The binder covers a patch of strands and loops on a periplasmic fimbrial chaperone from Salmonella enterica, where tyrosine, valine, leucine and proline lie among polar side chains. The binder is an antibody Fv, numbered sequentially along each chain rather than by an antibody scheme. All structures and outcomes here are computed predictions that no experiment has checked.

Target sequence: MDKTHPWQTKLTLTYQSDGVIFDNPTPFYLVISNAGSKENETASGFKNLLIAPREKVTSPIKGASLGSSPVVGYVDDYGGHRLLVFTCSGNTCKVNEEKTRDAEKKANK

Starting design: VH: QVQLVQSGSELKKPGASVKVSCKASEYALAGPAINWVKQAPGQGFEWMGWIKTDTGKPTYAQGFTGRFVFSLDTSVSTAYLQISSLKAEDTATYYCANSAAGIIVYWGQGTTVTVSS VL: DVVMTQTPPSLPVNPGEPASISCRSSQSLLDSFGDNNLHWYLQKPGQSPQLLIYKASNQVSGVPDRFSGSGSGTDFTLKISWVEAEDVGVYFCSQTLKKPYTFGGGTKLEIK

Folding the sequences together gives this model.
């Protein structure tokens, strides 16, 4: 692995009663291909998201379906699917870079 | 909202050069890569290649490896397409467009370059 | 290179009626993750192209629900469930599975 995509690690999640907000604070588009409570799981009702720079998109999935350590899939610049592992505090989740690195190693990368 | 604003149309003679600019609004170049796409009159679109916004490294499609140069000036959030030794066959509208995740997402308004004697 | 064949080249339609545009690729556009790397654009007169559908069936936010994409592998369809006057323009598909990226020849949608 030669290069990282640090802008994808800036993605945050916010759990709300009517869905989960995927917040893209970066100047780049993000494509979110999966979201679940663990690797290889997809929350019911999740649909692929294309999130514009500095914008937020609310997915109608339930925060309970994602739990306290959600795993999100994104598509990198080369069309490869990558993982982000989150750690939540209250209703707000941020990428845990160490767990993300560990999850990517386990996926034989 | 992301916008890519291109320089105005150009009328050139064969053998001249042209440099088309593509400025991203407020945000740095609106993606990890800027594509260049050619549309000759009455023809479809032809992908010319792209330039990576983090490294400035260009990749050219076959057929665009000679007289065509992509460049960046990140200090003014601008990408450039330079075409040297212009030929009549270079007459076209040229678009810059960002890409994300292998998808061409937002296109500039286009710059028409006309090469005639 | 992946050849994209788009039909029809011209599509006159009465307002309120459906329209369908076909895009066929010379190679499968399905990747190992199950994504079809086929996208649809509309270029309205005098405007730059705008992305409507990405990866065959995913609608871009803000695009009207009457636009939908379907298909897999080599055969793809863009459907407009009812055409409005503002839909006039040239529709084209593109593939981003293999470089060079390639485009369909376009379909000019017109109101009869």

## Two light-chain aromatics

Is predicted binding lower or higher after light-chain Phe33→Asp + Tyr54→Gln? Much lower, so the starting design stays. Phe33 lies against target Gly80 and His81, while Tyr54 rests on target Asn48 and Leu50 and hydrogen-bonds to their backbones. The candidate has no reliable pose. Smaller polar groups probably cannot replace the rings, though either loss could be responsible.

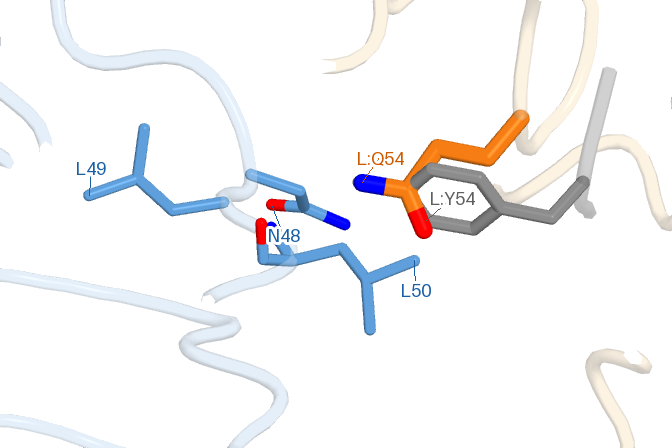
Light-chain Tyr54→Gln by target Asn48, Leu49 and Leu50, with the old side chain gray, the new one orange and the target blue. Each close-up shows one of several predicted models, with close polar atoms joined by dashes; the discussion ignores those that don't recur across predictions.

## CDR-H3 and CDR-L1

Do heavy-chain Ile103→Val + Val105→Tyr + light-chain Asp35→Asn push predicted affinity up or down? Sharply down, and all are dropped. Originally, Ile103 grazes target Val31, Val105 sits against target Tyr29, and Asp35 hydrogen-bonds to target His81. The model cannot place the candidate with confidence. Crowding by the new tyrosine is one possible cause, but no mutation is isolated.

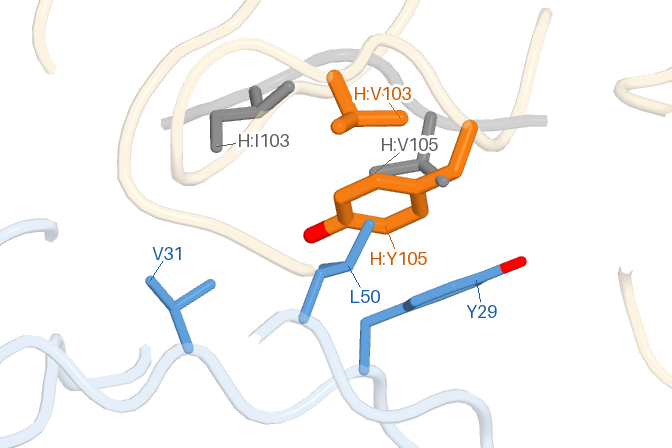
Heavy-chain Val105→Tyr + Ile103→Val near target Tyr29, Val31 and Leu50.

## A glycine in CDR-H3

Is it true, as my colleague thinks, that heavy-chain Gly102→Leu weakens predicted binding? No, it is predicted to bind far more strongly, and becomes the best design so far. Glycine only brushes target Asp77, whereas leucine settles against target Tyr78 and Gly79. The gain belongs to this one mutation, probably because its nonpolar side chain buries surface that glycine leaves uncovered.

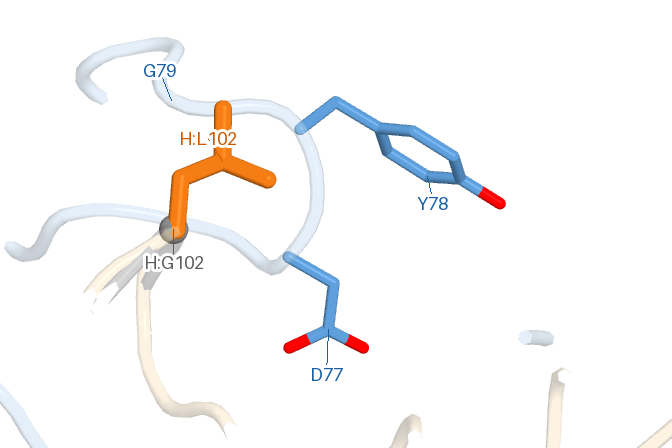
Heavy-chain Gly102→Leu beside target Asp77, Tyr78 and Gly79.

## Two aspartates

Is it correct that heavy-chain Asp54→Tyr + light-chain Asp35→Thr outperforms the best design so far in predicted binding? No, it underperforms and is set aside. The tyrosine turns a glancing contact with target Met1 into a firmer one, but threonine loses the hydrogen bond to target His81. Light-chain Phe33 also leaves target Gly79, while heavy-chain Tyr27 gains target Pro53. The light-chain losses may outweigh the added packing.

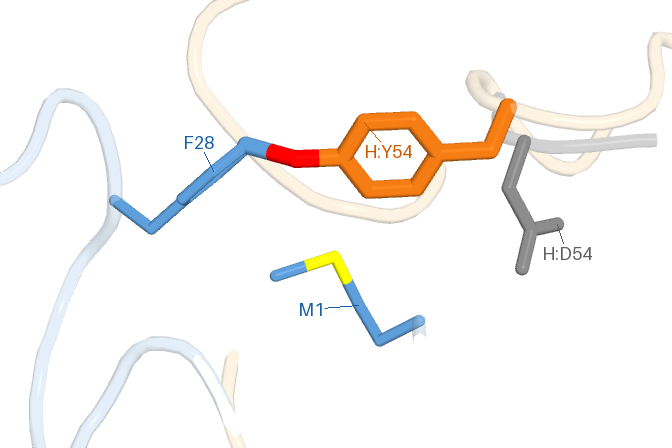
Heavy-chain Asp54→Tyr near target Met1 and Phe28.

## Positions 98 and 101

Is modelled binding lower or higher after heavy-chain Asn98→Asp + Ala101→Gly? Lower, so neither is kept. Asn98 contacts target Tyr29, which aspartate does not. Alanine's methyl group fits against target Val31 and Val75, whereas glycine only skims them and Asp76. Some contacts form elsewhere, but the light chain loses its bond from Asp35 to target His81. Thinner nonpolar packing plausibly contributes.

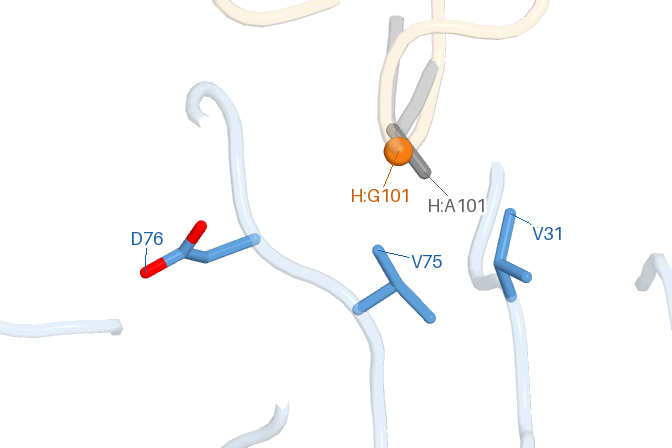
Heavy-chain Ala101→Gly by target Val31, Val75 and Asp76.

## A pair of tyrosines

What is your view: do heavy-chain Pro32→Tyr + Ala101→Tyr move expected affinity up or down? Far down, and both are discarded. Pro32 lies against target Asp77 and Ala101 against the two target valines, but no dependable pose emerges with the tyrosines. Large rings may not fit where compact residues already touch the target.

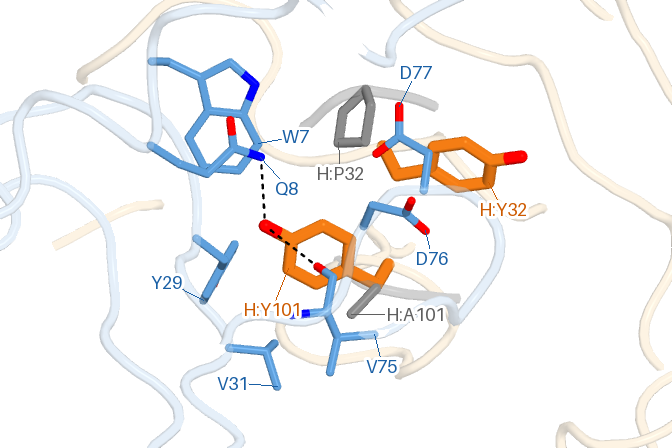
Heavy-chain Ala101→Tyr + Pro32→Tyr among target Trp7, Tyr29, Val31, Val75 and Asp77.

## Rings in three loops

My colleague expects poorer binding from heavy-chain Leu29→Phe + Asp54→Tyr + light-chain Phe33→Tyr; does the model agree? No, it predicts stronger binding, and all three are carried forward. Heavy-chain Tyr54 lies against target Met1 and Phe28, nonpolar partners better suited to a ring than to aspartate. Light-chain Tyr33 keeps phenylalanine's contacts with target Gly79, Gly80 and His81. Heavy-chain position 29 has no lasting contact before or after, though neighboring Ala30 now meets target Tyr29. The credit cannot be divided among them.

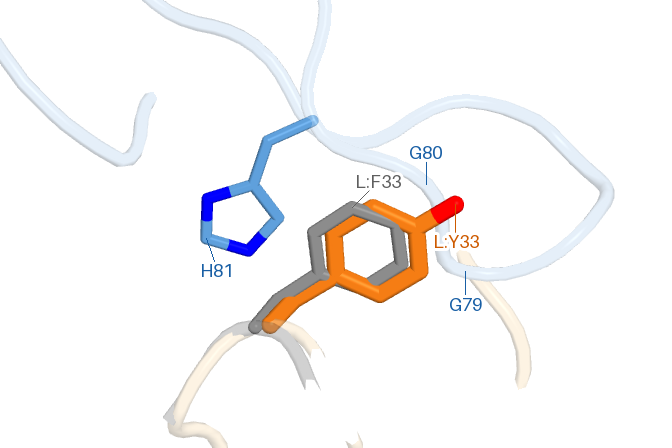
Light-chain Phe33→Tyr beside target Gly79, Gly80 and His81.

## CDR-H2 and CDR-L2

Would it be accurate to say heavy-chain Tyr54→Asp + light-chain Lys55→Ser improves predicted binding? No, it falls far short and is not kept. Aspartate gives up the ring's contacts with target Met1 and Phe28, which may account for part of the drop. Neither lysine nor serine at light-chain 55 touches the target consistently.

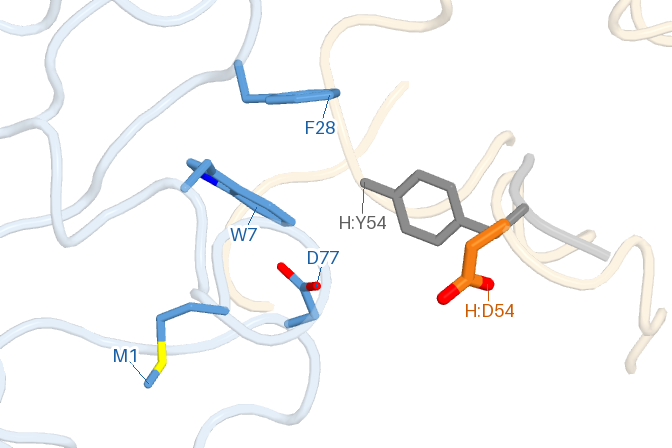
Heavy-chain Tyr54→Asp near target Met1, Trp7, Phe28 and Asp77.

## The interface margins

Is computed binding lower or higher after heavy-chain Ala28→Gly + light-chain Ser61→Lys? Higher, making this the best design so far. Heavy-chain position 28 stays clear of the target, while Lys61, unlike serine, just reaches target Glu55 and Lys56. Heavy-chain Tyr27 gains target Pro53, and light-chain Tyr54 gains a hydrogen bond to target Asn48. Loop flexibility from glycine or attraction between lysine and glutamate could help, but neither is tested alone.

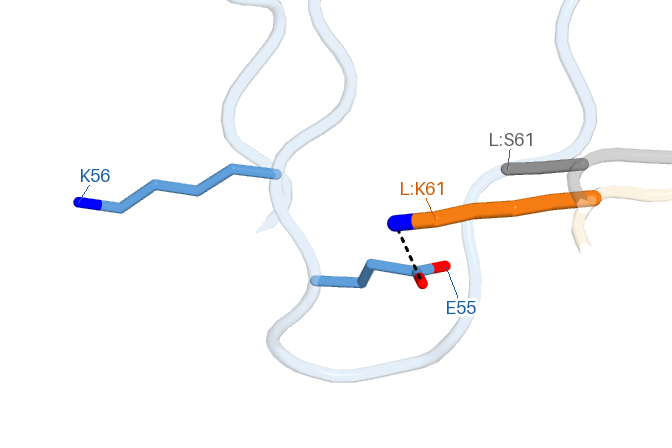
Light-chain Ser61→Lys near target Glu55 and Lys56.

## Positions 54, 37 and 55

Would you say heavy-chain Tyr54→Asp + light-chain Asn37→Tyr + Lys55→Ser push predicted affinity up or down? Down, so none is adopted. Heavy-chain Tyr54 now rests on target Met1 and His5, whereas aspartate merely grazes Met1. Tyr37 adds faint contact with target Val75 and Gly79, apparently too little to compensate. Light-chain position 55 again makes no stable contact.

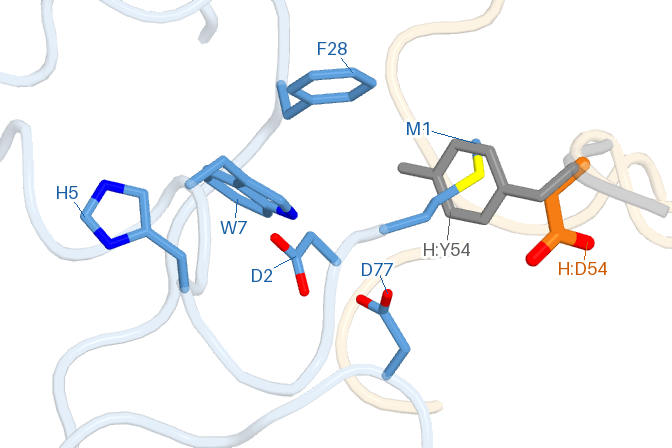
Heavy-chain Tyr54→Asp near target Met1, His5 and Phe28.

## Light-chain 55 alone

Is my colleague right that light-chain Lys55→Ser lowers predicted binding? Yes, and the lysine stays. Neither side chain holds a contact with the target, so the contacts do not explain the loss. This mutation may also have contributed to the earlier declines that included it.

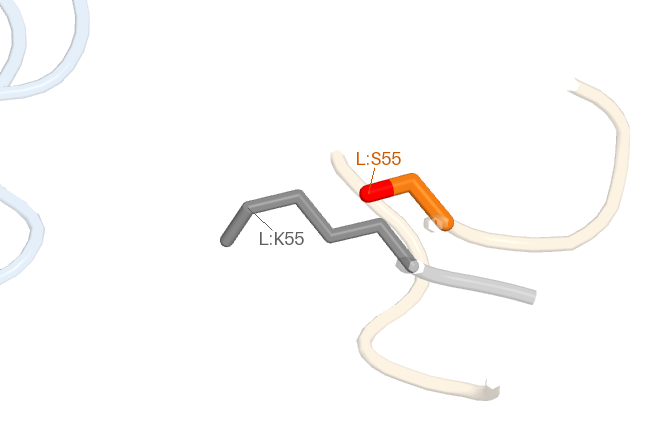
Light-chain Lys55→Ser, with no target residue close enough to draw.

## Positions 54, 31 and 37

Is it correct that heavy-chain Tyr54→Asp + light-chain Asp31→Asn + Asn37→Tyr beats the best design so far? No, predicted binding is on par, and nothing is carried forward. Contacts with target Met1 and His5 disappear. Two previously uninvolved light-chain positions come within reach, with Asn31 brushing target Gly79 and Tyr37 brushing Val75 and Gly79. The heavy-chain ring therefore seems dispensable in this combination.

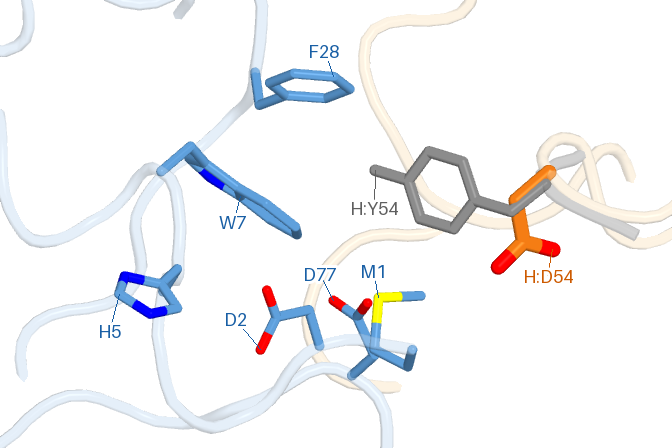
Heavy-chain Tyr54→Asp near target Met1, Asp2 and His5.

## Two tyrosines and an asparagine

Is predicted binding lower or higher after heavy-chain Tyr27→Trp + light-chain Tyr54→Arg + Asn58→Gly? Much lower, and all are rejected. Heavy-chain Tyr27 spans target Pro27, Pro53 and Arg54. Light-chain Tyr54 both touches and hydrogen-bonds to target Asn48 and Leu50, and Asn58 also meets Asn48. The candidate's placement is uncertain. Both replacements of light-chain Tyr54 accompany large losses, suggesting its ring and hydroxyl matter, though neither comes alone.

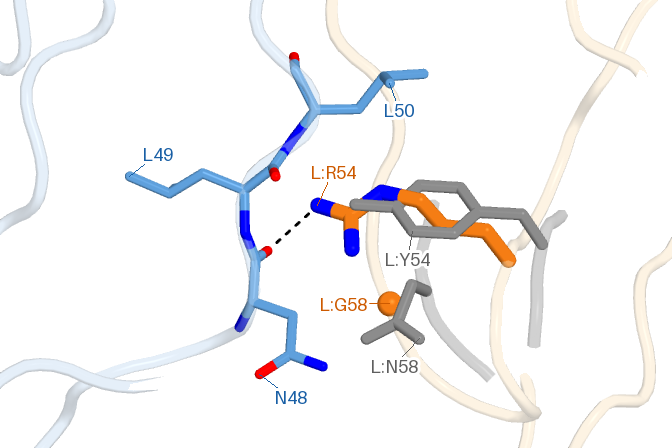
Light-chain Tyr54→Arg + Asn58→Gly by target Asn48, Leu49 and Leu50.

## Two light-chain charges

In your opinion, do light-chain Asp31→Asn + Lys55→Ser send modelled affinity up or down? Neither, it seems, so the design is unchanged. Asn31 skims target Gly79 and Ser55 stays out of contact. Light-chain Lys61 gains a hydrogen bond to the backbone of target Lys56, while heavy-chain Tyr27 loses target Pro27. The penalty for serine alone is absent, perhaps because removing opposite charges together preserves the net charge.

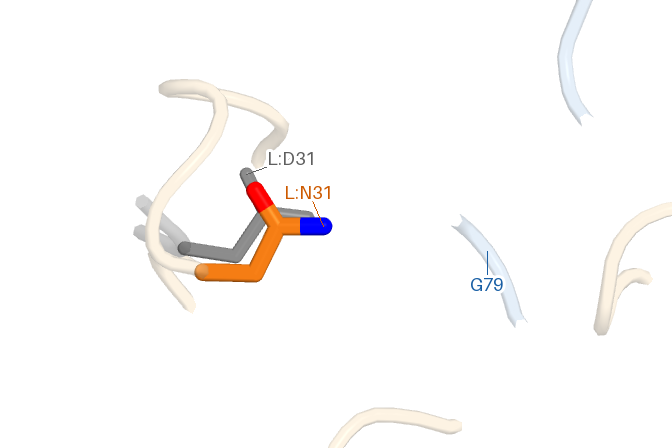
Light-chain Asp31→Asn near target Gly79.

## Light-chain 31 alone

Does light-chain Asp31→Asn bind more poorly in the model, as my colleague suspects? No, predicted binding is comparable, and the aspartate stays. Asparagine gains a slight touch on target Gly79, while heavy-chain Tyr27 slips away from target Pro27 and Pro53. Charge at this position seems to matter little on its own.

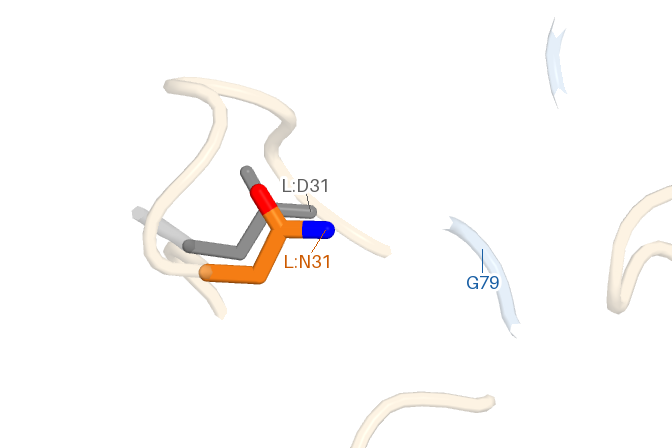
Light-chain Asp31→Asn beside target Gly79.

## A CDR-L1 pair

Is it fair to say light-chain Asp31→Asn + Asn37→Tyr outperforms the best design so far? No, expected binding is level, and neither is retained. Both newly graze target Gly79, and Tyr37 also Val75. Light-chain Lys61 bonds to the backbone of target Lys56, but heavy-chain Tyr27 loses both target prolines and light-chain Tyr54 loses a hydrogen bond to target Asn48. These shifts may cancel.

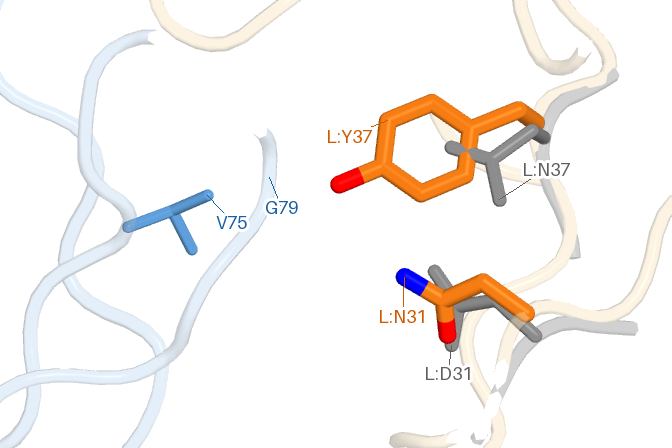
Light-chain Asn37→Tyr + Asp31→Asn near target Val75 and Gly79.

## Arginine and histidine

Is predicted binding lower or higher after heavy-chain Ala101→Arg + light-chain Tyr33→His? Far lower, and both are left behind. Ala101 fits against target Val31 and Val75, and Tyr33 covers target Gly80 and His81, but the candidate yields no trustworthy pose. A long, charged arginine probably suits the valines poorly, and histidine's smaller, more polar ring may add to the loss.

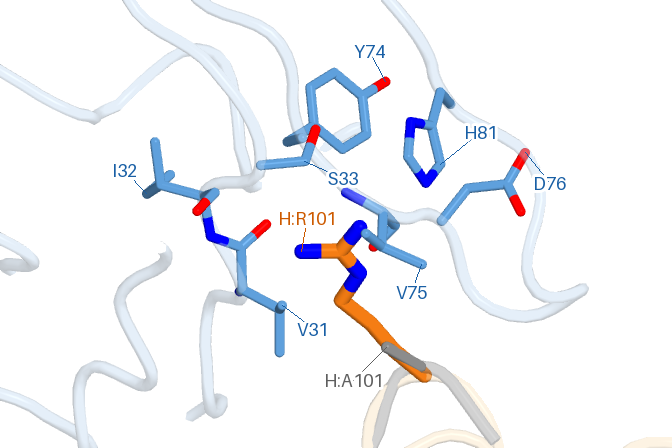
Heavy-chain Ala101→Arg, laid onto the earlier design's pose, among target residues including Val31, Val75, Asp76 and His81.

## What the target asks of a binder

The best design overall carries heavy-chain Ala28→Gly + Leu29→Phe + Asp54→Tyr + Gly102→Leu and light-chain Phe33→Tyr + Ser61→Lys. It is predicted to bind far better than the start, with a confidently modelled interface.

Final design: VH: QVQLVQSGSELKKPGASVKVSCKASEYGFAGPAINWVKQAPGQGFEWMGWIKTYTGKPTYAQGFTGRFVFSLDTSVSTAYLQISSLKAEDTATYYCANSAALIIVYWGQGTTVTVSS VL: DVVMTQTPPSLPVNPGEPASISCRSSQSLLDSYGDNNLHWYLQKPGQSPQLLIYKASNQVKGVPDRFSGSGSGTDFTLKISWVEAEDVGVYFCSQTLKKPYTFGGGTKLEIK

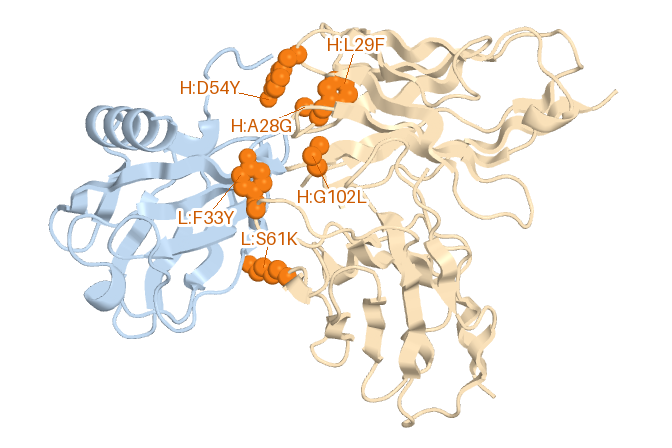
The final complex, with the target pale blue, the binder pale orange and side chains that differ from the start as orange spheres.

The predictions favor nonpolar side chains of fitting size in CDR-H3. Heavy-chain Leu102 against target Tyr78 and Gly79 has the clearest support. Alanine at heavy-chain 101 suits target Val31 and Val75, since candidates with glycine, tyrosine or arginine there all fare worse, albeit alongside other mutations. Heavy-chain Val2, Ala30, Ala100 and Val105 gather around target Tyr29.

Around this center, they favor rings: heavy-chain Tyr27 by the target's prolines, phenylalanine or tyrosine at light-chain 33 over target Gly80 and His81, and light-chain Tyr54 at target Asn48 and Leu50. Heavy-chain Tyr54 near target Met1 looks useful but replaceable. They also favor keeping light-chain Asp35, which hydrogen-bonds to target His81, and light-chain Lys55, despite its lack of steady contact.

They disfavor bulk at heavy-chain 101, and possibly at 32 and 105, as well as more polar replacements for the light-chain rings, though this evidence comes from combined mutations. Glancing contacts added at light-chain 31 and 37 bring no predicted gain.